# Designing a minibinder for an acidic strand edge

An exposed β-strand offers a binder backbone hydrogen bonds, but water competes for them, and any charged side chains nearby must either stay solvated or find partners. That was the problem on this bacterial damage-inducible protein, where the site combined a strand edge with a neighboring helix, both bearing acidic residues.

Target sequence, possibly one domain of the protein: MNDELLKLSNQISDILKKLNHTVAVSESSAGGLISAHLLAIPGASAYFIGSAVLYTRKASEAFINVTDEDLTGIRSATQEYALFNARRVKEMLGTTWGIAETGASGPTGNRYGDPAGHSAIAISGLVEESVTISTNNSDRELNMIEFTKKTFEEFISVISD

Starting minibinder, 63 residues: MKKSATVKITMEADPNSTAENPEVIFHIPLNLGDGVTIEKVSKTTKPESRLKQLLKDIKEALK

The two are predicted to dock like this:
């Protein structure tokens, strides 16, 4: 567990408990770090309903019922793809919020030409938000941590209103 | 050691807005230096509240 990420997930826990809000998570290149740090806070069952690590198209088809029609004109590691995933997990699990991350942690970029350190993050719920970030870094583990950190920072911003 | 930066925020009505559910879209491109960039799109029915939070977030990101 990462201490900085735990500070952020503690803030999320406090806010969601006060609001009586729930969240569902879709992760790709973050690899489960988002869900792990949300779960590490005692009492997480009050707000954390579930998640999926959707690293491949096969996983998306199997776990969240993605079809070709769902993704017409949409590729991974984009804001549109992240929004789709955030909405889908929110709907399937009946949560207040859905959050999603999709990116290229490195050391190489993805097949679409996005460089290592590129990620798209989305939040669906009472506010909808999507973000593209570039870390300008090819270190796989550091990018996984940074994508998780940015996901938490954006979620805190959205739920702090 | 304090930074200064120019940040551009653009705002538009969501083309799918209705009179009953008017939605506003904010676009916030940020360059944080050292090749680190953020491109944010935020959609809300409460633009004044959201803008206040967005400005607070930008201040925090710039220190």
């Amino acid at each position: 567990m990462n201490d900085e990420l735990l500070k952020l997930s503690n803030q999320i826990s406090d806010i969601l408990k006060k609001l009586n809000h729930t969240v569902a998570v879709s992760e790709s290149s973050a690899g489960g770090l988002i869900s792990a740090h949300l779960l590490a806070i005692p009492g997480a069952s009050a707000y954390f309903i579930g998640s999926a690590v959707l690293y491949t198209r096969k996983a998306s088809e199997a776990f969240i019922n993605v079809t070709d029609e769902d993704l017409t004109g949409i590729r991974s590691a984009t804001q549109e793809y992240a929004l789709f995933n955030a909405r889908r997990v929110k709907e399937m699990l009946g949560t207040t919020w859905g959050i999603a991350e999709t990116g290229a942690s490195g050391p190489t970029g993805n097949r679409y030409g996005d460089p290592a350190g590129h990620s798209a993050i989305a939040i669906s719920g009472l506010v909808e938000e999507s973000v593209t970030i570039s870390t300008n870094n090819s270190d796989r583990e550091l990018n996984m941590i940074e994508f998780t950190k940015k996901t938490f920072e954006e979620f805190i911003s959205v739920i702090s209103d | 050691m304090k930074k200064s930066a120019t940040v551009k925020i653009t705002m538009e009505a969501d083309p799918n807005s209705t009179a009953e559910n008017p939605e506003v879209i904010f676009h916030i491109p940020l360059n944080l230096g050292d090749g680190v960039t953020i491109e944010k799109v935020s959609k809300t029915t409460k633009p004044e509240s959201r803008l206040k939070q967005l400005l607070k977030d930008i201040k925090e990101a710039l220190k």

All structures and outcomes described here were computed, and none came from a binding measurement.

In the starting model, the binder's third strand, from T37 to K43, paired with target residues E128 to S134, while the binder's helix lay against target S157, V158 and D161. Each candidate was made from the best design so far, called the reference, and compared with it. Residues belong to the binder unless marked as the target's.

## 1. R50P

The helix residue R50 formed a salt bridge with target E129, hydrogen-bonded to the side chain and backbone of target S157, and rested against target V158. With proline, predicted binding was much weaker, and no reliable complex emerged. Proline cannot reproduce arginine's polar contacts and may also have distorted the helix.

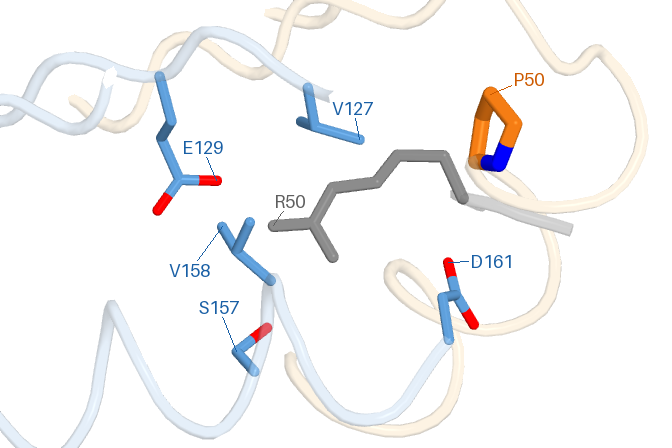
R50P is overlaid on the reference pose, with the old side chain gray, the new one orange, and target residues including E129, S157 and V158 blue. Throughout, dashed lines are the polar contacts of just the one model drawn; the text follows the consensus of the predictions, so the two can differ.

## 2. S42D

S42, on the pairing strand, lay against target E129 and hydrogen-bonded to it. Aspartate was computed to be strongly unfavorable, leaving the binder's placement uncertain. Loss of the small hydroxyl donor was a likely cause, perhaps compounded by repulsion between carboxylates.

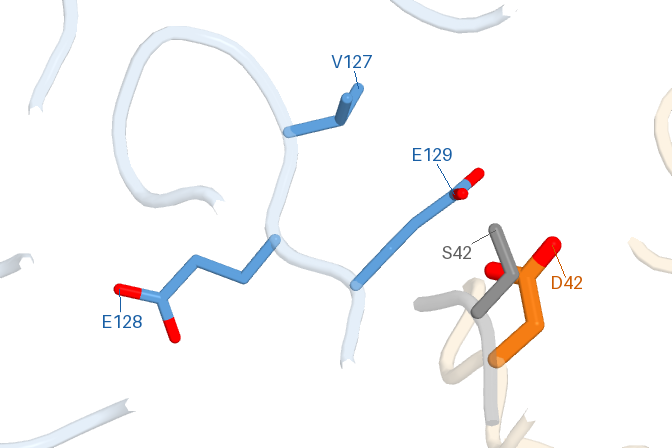
S42D is shown beside target V127, E128 and E129.

## 3. Q53L+D57S

Both helix residues met target S157, Q53 by packing and D57 by a hydrogen bond. The candidate was predicted to bind worse and gave no dependable pose. The polar surroundings of that serine probably suffered, although either edit could have been responsible.

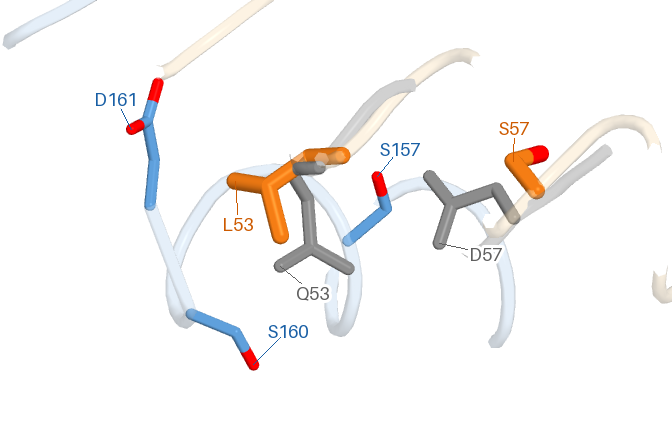
Q53L+D57S appears with target S157, S160 and D161.

## 4. S49Y

S49, early in the helix, hydrogen-bonded to target D161. Tyrosine was expected to hurt binding, and its contacts could not be assigned. It retains a hydroxyl, but on a bulky ring that may have been too long for this spot.

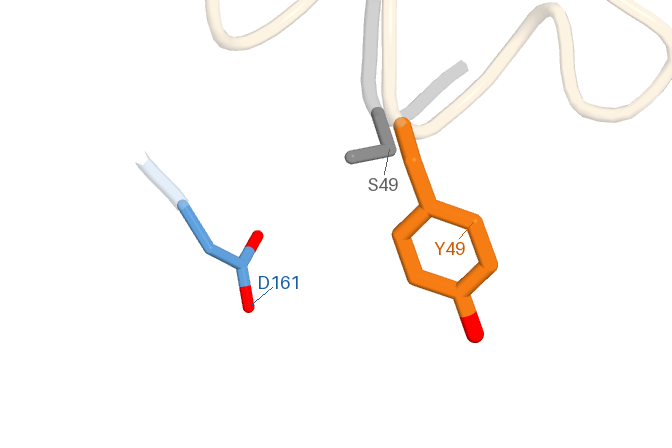
S49Y is drawn next to target D161.

## 5. T37K+R50T

T37 paired through its backbone with target S134, while R50 linked target E129 to the target helix. The predicted effect was strongly negative, with no well-defined complex. Threonine presumably lacked the reach of arginine, though the new lysine may have contributed too.

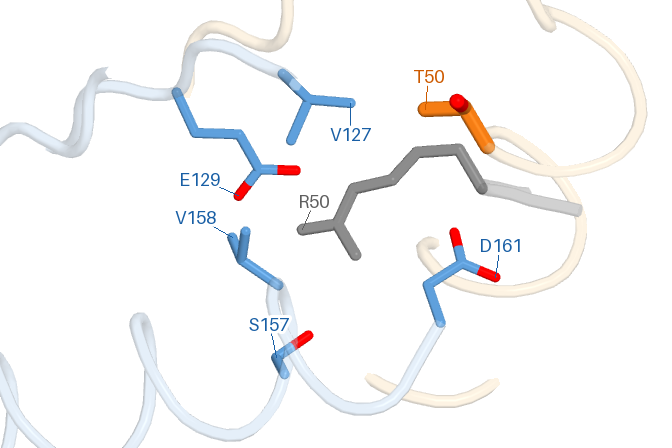
R50T is shown among target residues including E129, S157 and V158.

## 6. S42N

This edit replaced the serine bonded to target E129 with a neutral amide. The candidate was predicted to bind far worse and could not be placed reliably. Because asparagine and aspartate both fared badly, charge alone was an insufficient explanation. The position more likely depended on serine's small size and hydrogen-bond geometry.

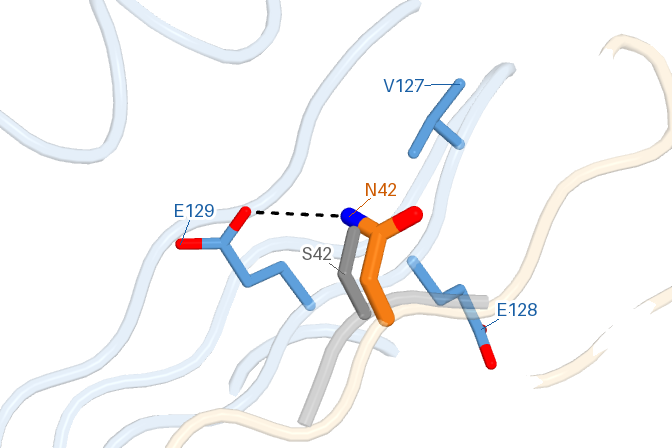
S42N appears beside target V127, E128 and E129.

## 7. K40E+V41Y

In the middle of the strand, K40 lay across target E129 and V131 and formed a salt bridge with target E154. V41 paired with the backbone of target S130. Together the edits were computed to be highly unfavorable, and the pose became uncertain. Reversing a charge between acidic target residues was a plausible cause, but its effect could not be separated from the tyrosine's.

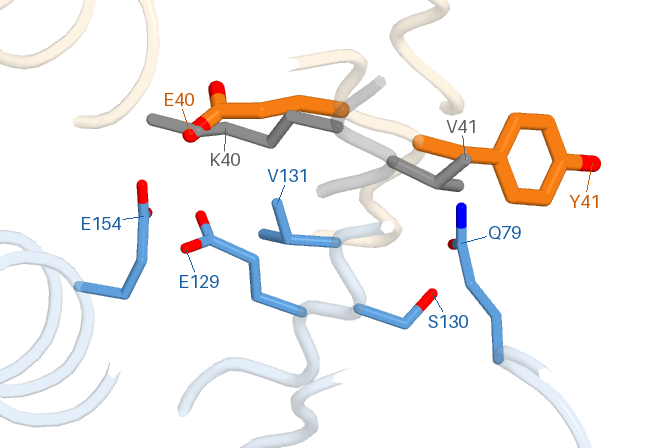
K40E+V41Y is overlaid on the reference pose near target E129, S130, V131 and E154.

## 8. V7A

V7 sat in the first strand and had no persistent contact with the target. Predicted binding was stronger with alanine, and this candidate became the reference. A7 made no lasting contact either, and the hydrogen bond from S49 to target D161 was lost, so the contacts did not explain the gain. A change in the binder's internal packing was one possibility.

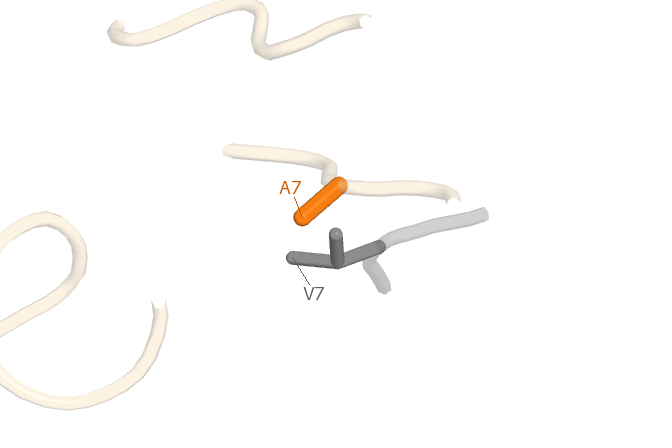
V7A is shown with no target residue near enough to draw.

## 9. T37I+K40H

T37 contributed backbone pairing with target S134, and K40 the salt bridge to target E154. These edits were expected to hurt binding greatly, and no trustworthy pose resulted. Isoleucine generally suits strands, so suspicion fell on histidine, which is shorter than lysine and mostly neutral, although neither edit was tested alone.

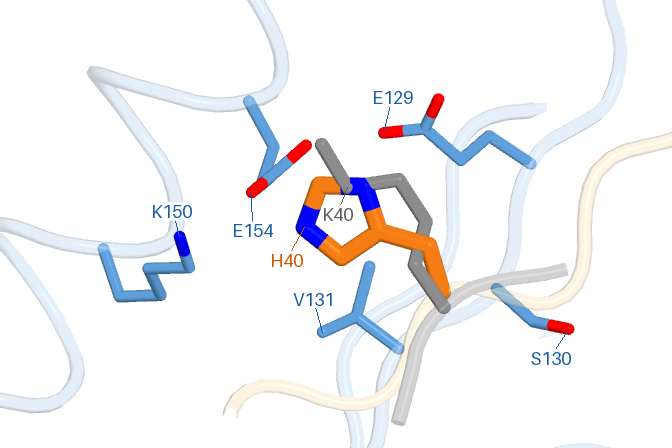
K40H is superimposed on the reference pose near target E129, V131 and E154.

## 10. L54Y

L54, in the helix, only grazed target E129. Tyrosine had a large negative predicted effect and left the binding geometry unresolved. So marginal a contact explained little, but the larger ring may have crowded the binder's own fold or the adjacent interface.

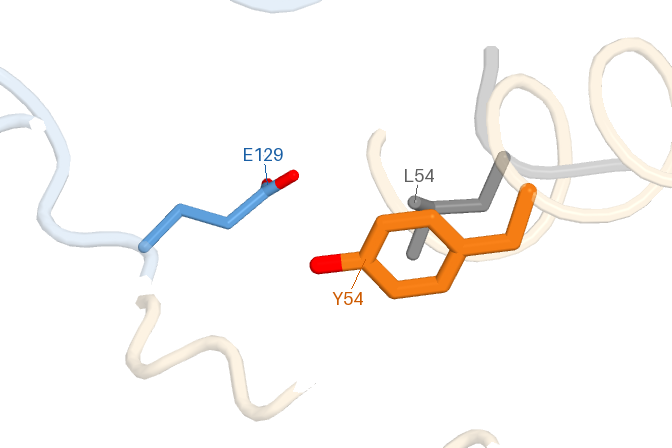
L54Y is drawn with target E129.

## 11. E39P+K43E

The backbone of E39 hydrogen-bonded to target Q79 and T132. K43 made both backbone pairing and a salt bridge with target E128, while lying near the like charge of target R87. Predicted binding was far weaker, with no credible docked arrangement. Proline could have interrupted the strand pairing, and glutamate could have repelled target E128.

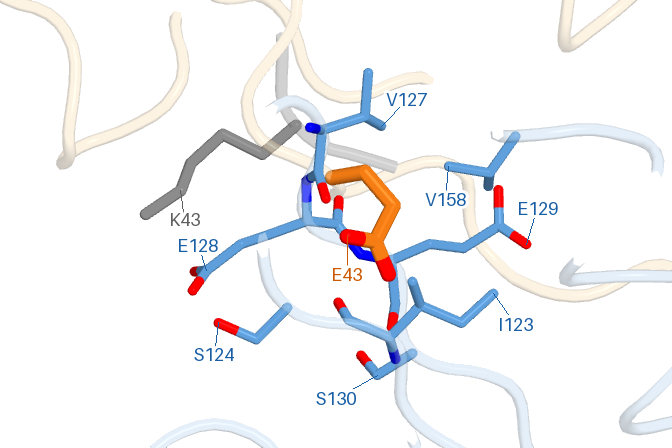
K43E is overlaid on the reference pose near target V127, E128 and E129.

## 12. I38Q+E39Q

I38 packed against target I133 and K150, next to the backbone bonds of E39 with target Q79 and T132. Predicted binding was essentially unchanged, and the reference was retained. Q38 packed against target V131 and I133 and hydrogen-bonded to target K150. Q39 kept the pairing with target T132 but lost the bond to target Q79. Gains and losses may have balanced, with glutamine's methylene groups supplying packing while the strand stayed paired.

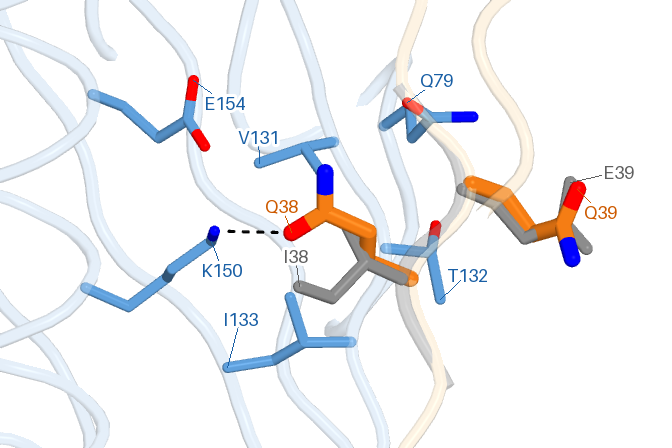
I38Q+E39Q appears with target residues including Q79, T132, I133 and K150.

## 13. E39L+K40L

E39 engaged target Q79 and T132 through its backbone, whereas K40 used its side chain to reach target E129, V131 and E154. The double leucine candidate was predicted to bind much worse, and its contacts were indeterminate. Every replacement of K40 had removed a dependable positive charge and accompanied a large loss. That pattern implicated the salt bridge, although a second edit was always present.

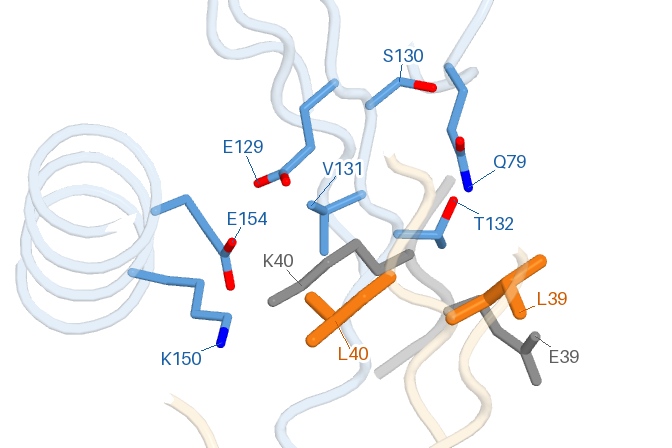
E39L+K40L is laid over the reference pose near target Q79, E129, V131, T132 and E154.

## 14. S49A+R50K

In this reference S49 only brushed target D161, while R50 still engaged target E129, S157 and V158. The pair was computed to be very unfavorable, without a reliable pose. Lysine preserves the charge but lacks arginine's broad, flat array of hydrogen-bond donors, which may have been needed to join the target's strand and helix. A contribution from S49A remained possible.

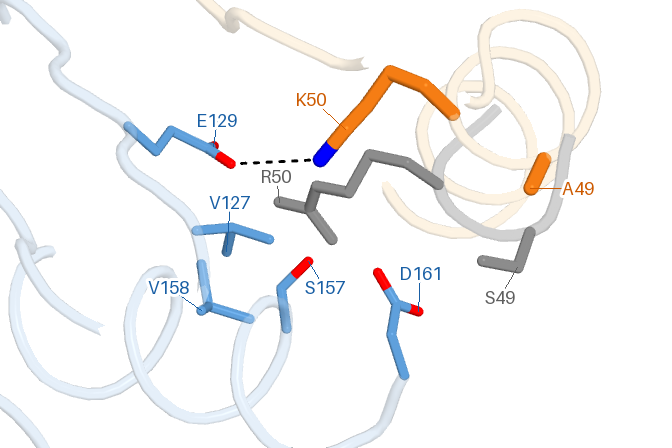
S49A+R50K is shown near target E129, S157, V158 and D161.

## 15. E39P

Here proline alone replaced E39, whose backbone bonded to target Q79 and T132. The predicted effect was strongly negative, and the binder had no convincing placement. E39P was therefore sufficient for a large loss without K43E. Since glutamine had been tolerated in candidate 12, the likely problem was the backbone: proline has no amide hydrogen to donate and fits poorly in a regular strand.

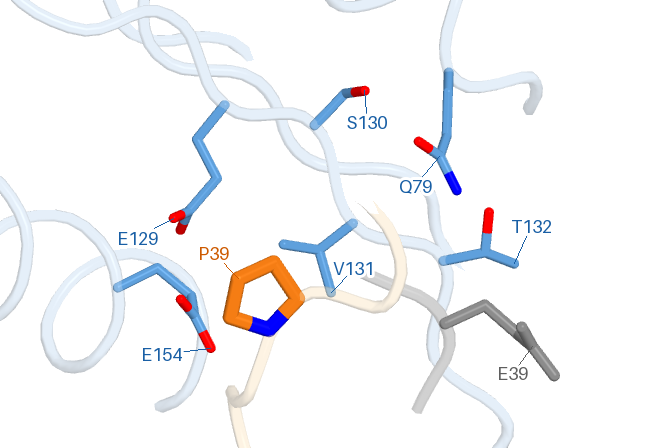
E39P is superimposed on the reference pose near target Q79, V131 and T132.

## 16. P29K+A61E

Neither P29, in the second strand, nor A61, near the end of the helix, touched the target consistently. The edits were expected to help binding, and they joined V7A in the reference. E61 formed a salt bridge with target K150 despite the nearby negative charge of target E153, and S49 regained its hydrogen bond to target D161. K29 made no regular contact. The new ion pair was a plausible source of the gain, but removing a strand proline might also have steadied the fold.

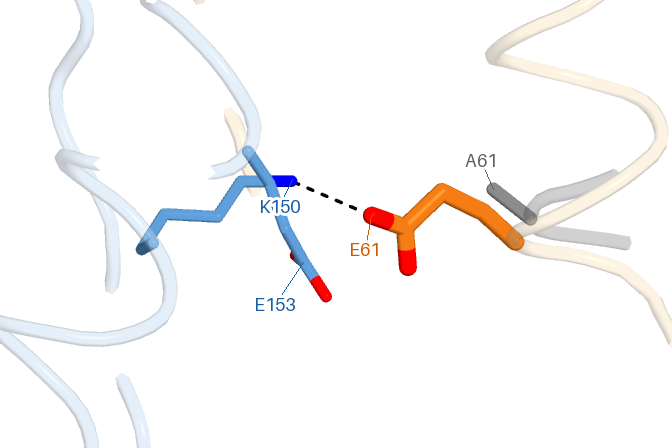
A61E is drawn with target K150 and E153.

## 17. V36N+R50K

V36 made only glancing contact with target S134, T135 and N136. R50 held target E129, S157 and V158, and now also met target D161 through packing and a backbone hydrogen bond. Predicted binding was much weaker, and the complex was poorly defined. R50K had now accompanied large losses with different partner edits, suggesting that charge alone could not substitute for arginine.

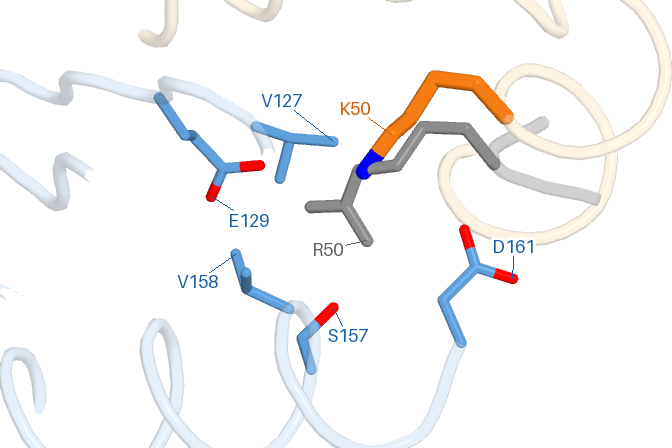
R50K appears among target residues including E129, S157, V158 and D161.

## 18. I9L+I28V

I9 and I28, in the first and second strands, had no sustained contact with the target. The candidate was predicted to bind better and became the reference. L9 and V28 likewise made no consistent contact, leaving the gain without a direct explanation. These conservative hydrophobic edits may have adjusted the fold supporting the interface.

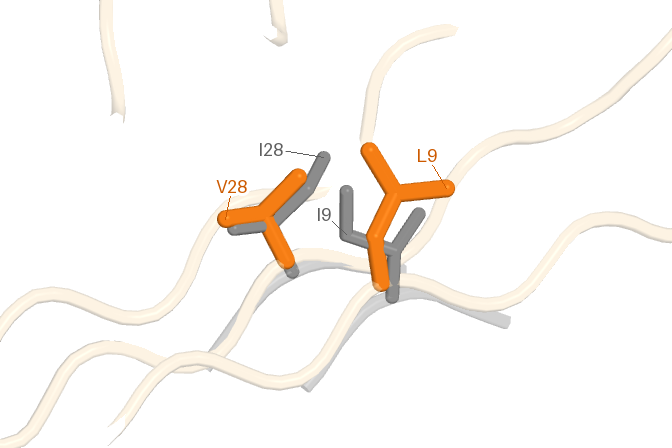
I9L+I28V is shown with no target residue within drawing range.

## The final design

The best design was candidate 18, which carried V7A+I9L+I28V+P29K+A61E.

Final sequence: MKKSATAKLTMEADPNSTAENPEVIFHVKLNLGDGVTIEKVSKTTKPESRLKQLLKDIKEELK

Its predicted binding was far stronger than that of the starting design, and its interface was modelled with confidence. Of the edited residues, only E61 touched the target consistently.

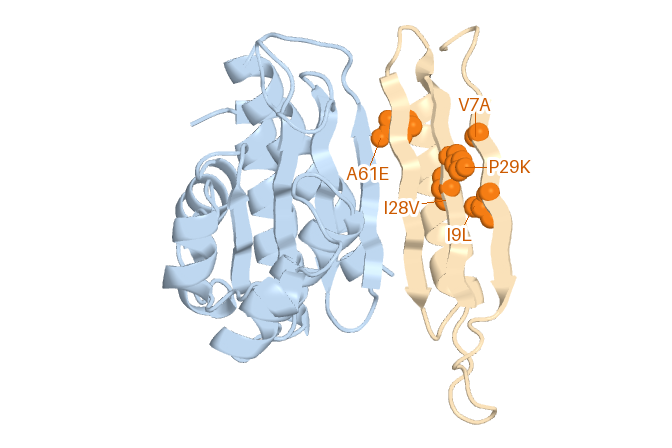
The final complex is shown with the target pale blue, the binder pale orange, and side chains that differ from the start as orange spheres.

## What the predictions favored

The predictions favored a binder that continued the target's sheet. T37, E39, V41 and K43 paired with the backbones of target S134, T132, S130 and E128, and the backbones of D34 and G35 extended the bonding to target N136 and S134. Position 39 appeared to need an ordinary backbone more than a particular charge, and position 38 a side chain able to pack against target I133. Glutamines at both were tolerated together.

Around the acidic residues, the preferences looked narrower: a long, positive lysine at 40 for target E154, a small serine at 42 for target E129, and arginine at 50 to span target E129 and S157. Along the helix, the favored designs kept polar S49, Q53 and D57 facing target D161 and S157, and added an acidic residue at 61 opposite target K150. Modest hydrophobic edits away from the interface were also computed to be favorable.

The predictions argued against proline at 39 or 50, aspartate or asparagine at 42, and tyrosine at 49 or 54. On the less direct evidence of paired edits, they also discouraged removing the positive charge at 40, exchanging R50 for lysine or threonine, and combining Q53L with D57S.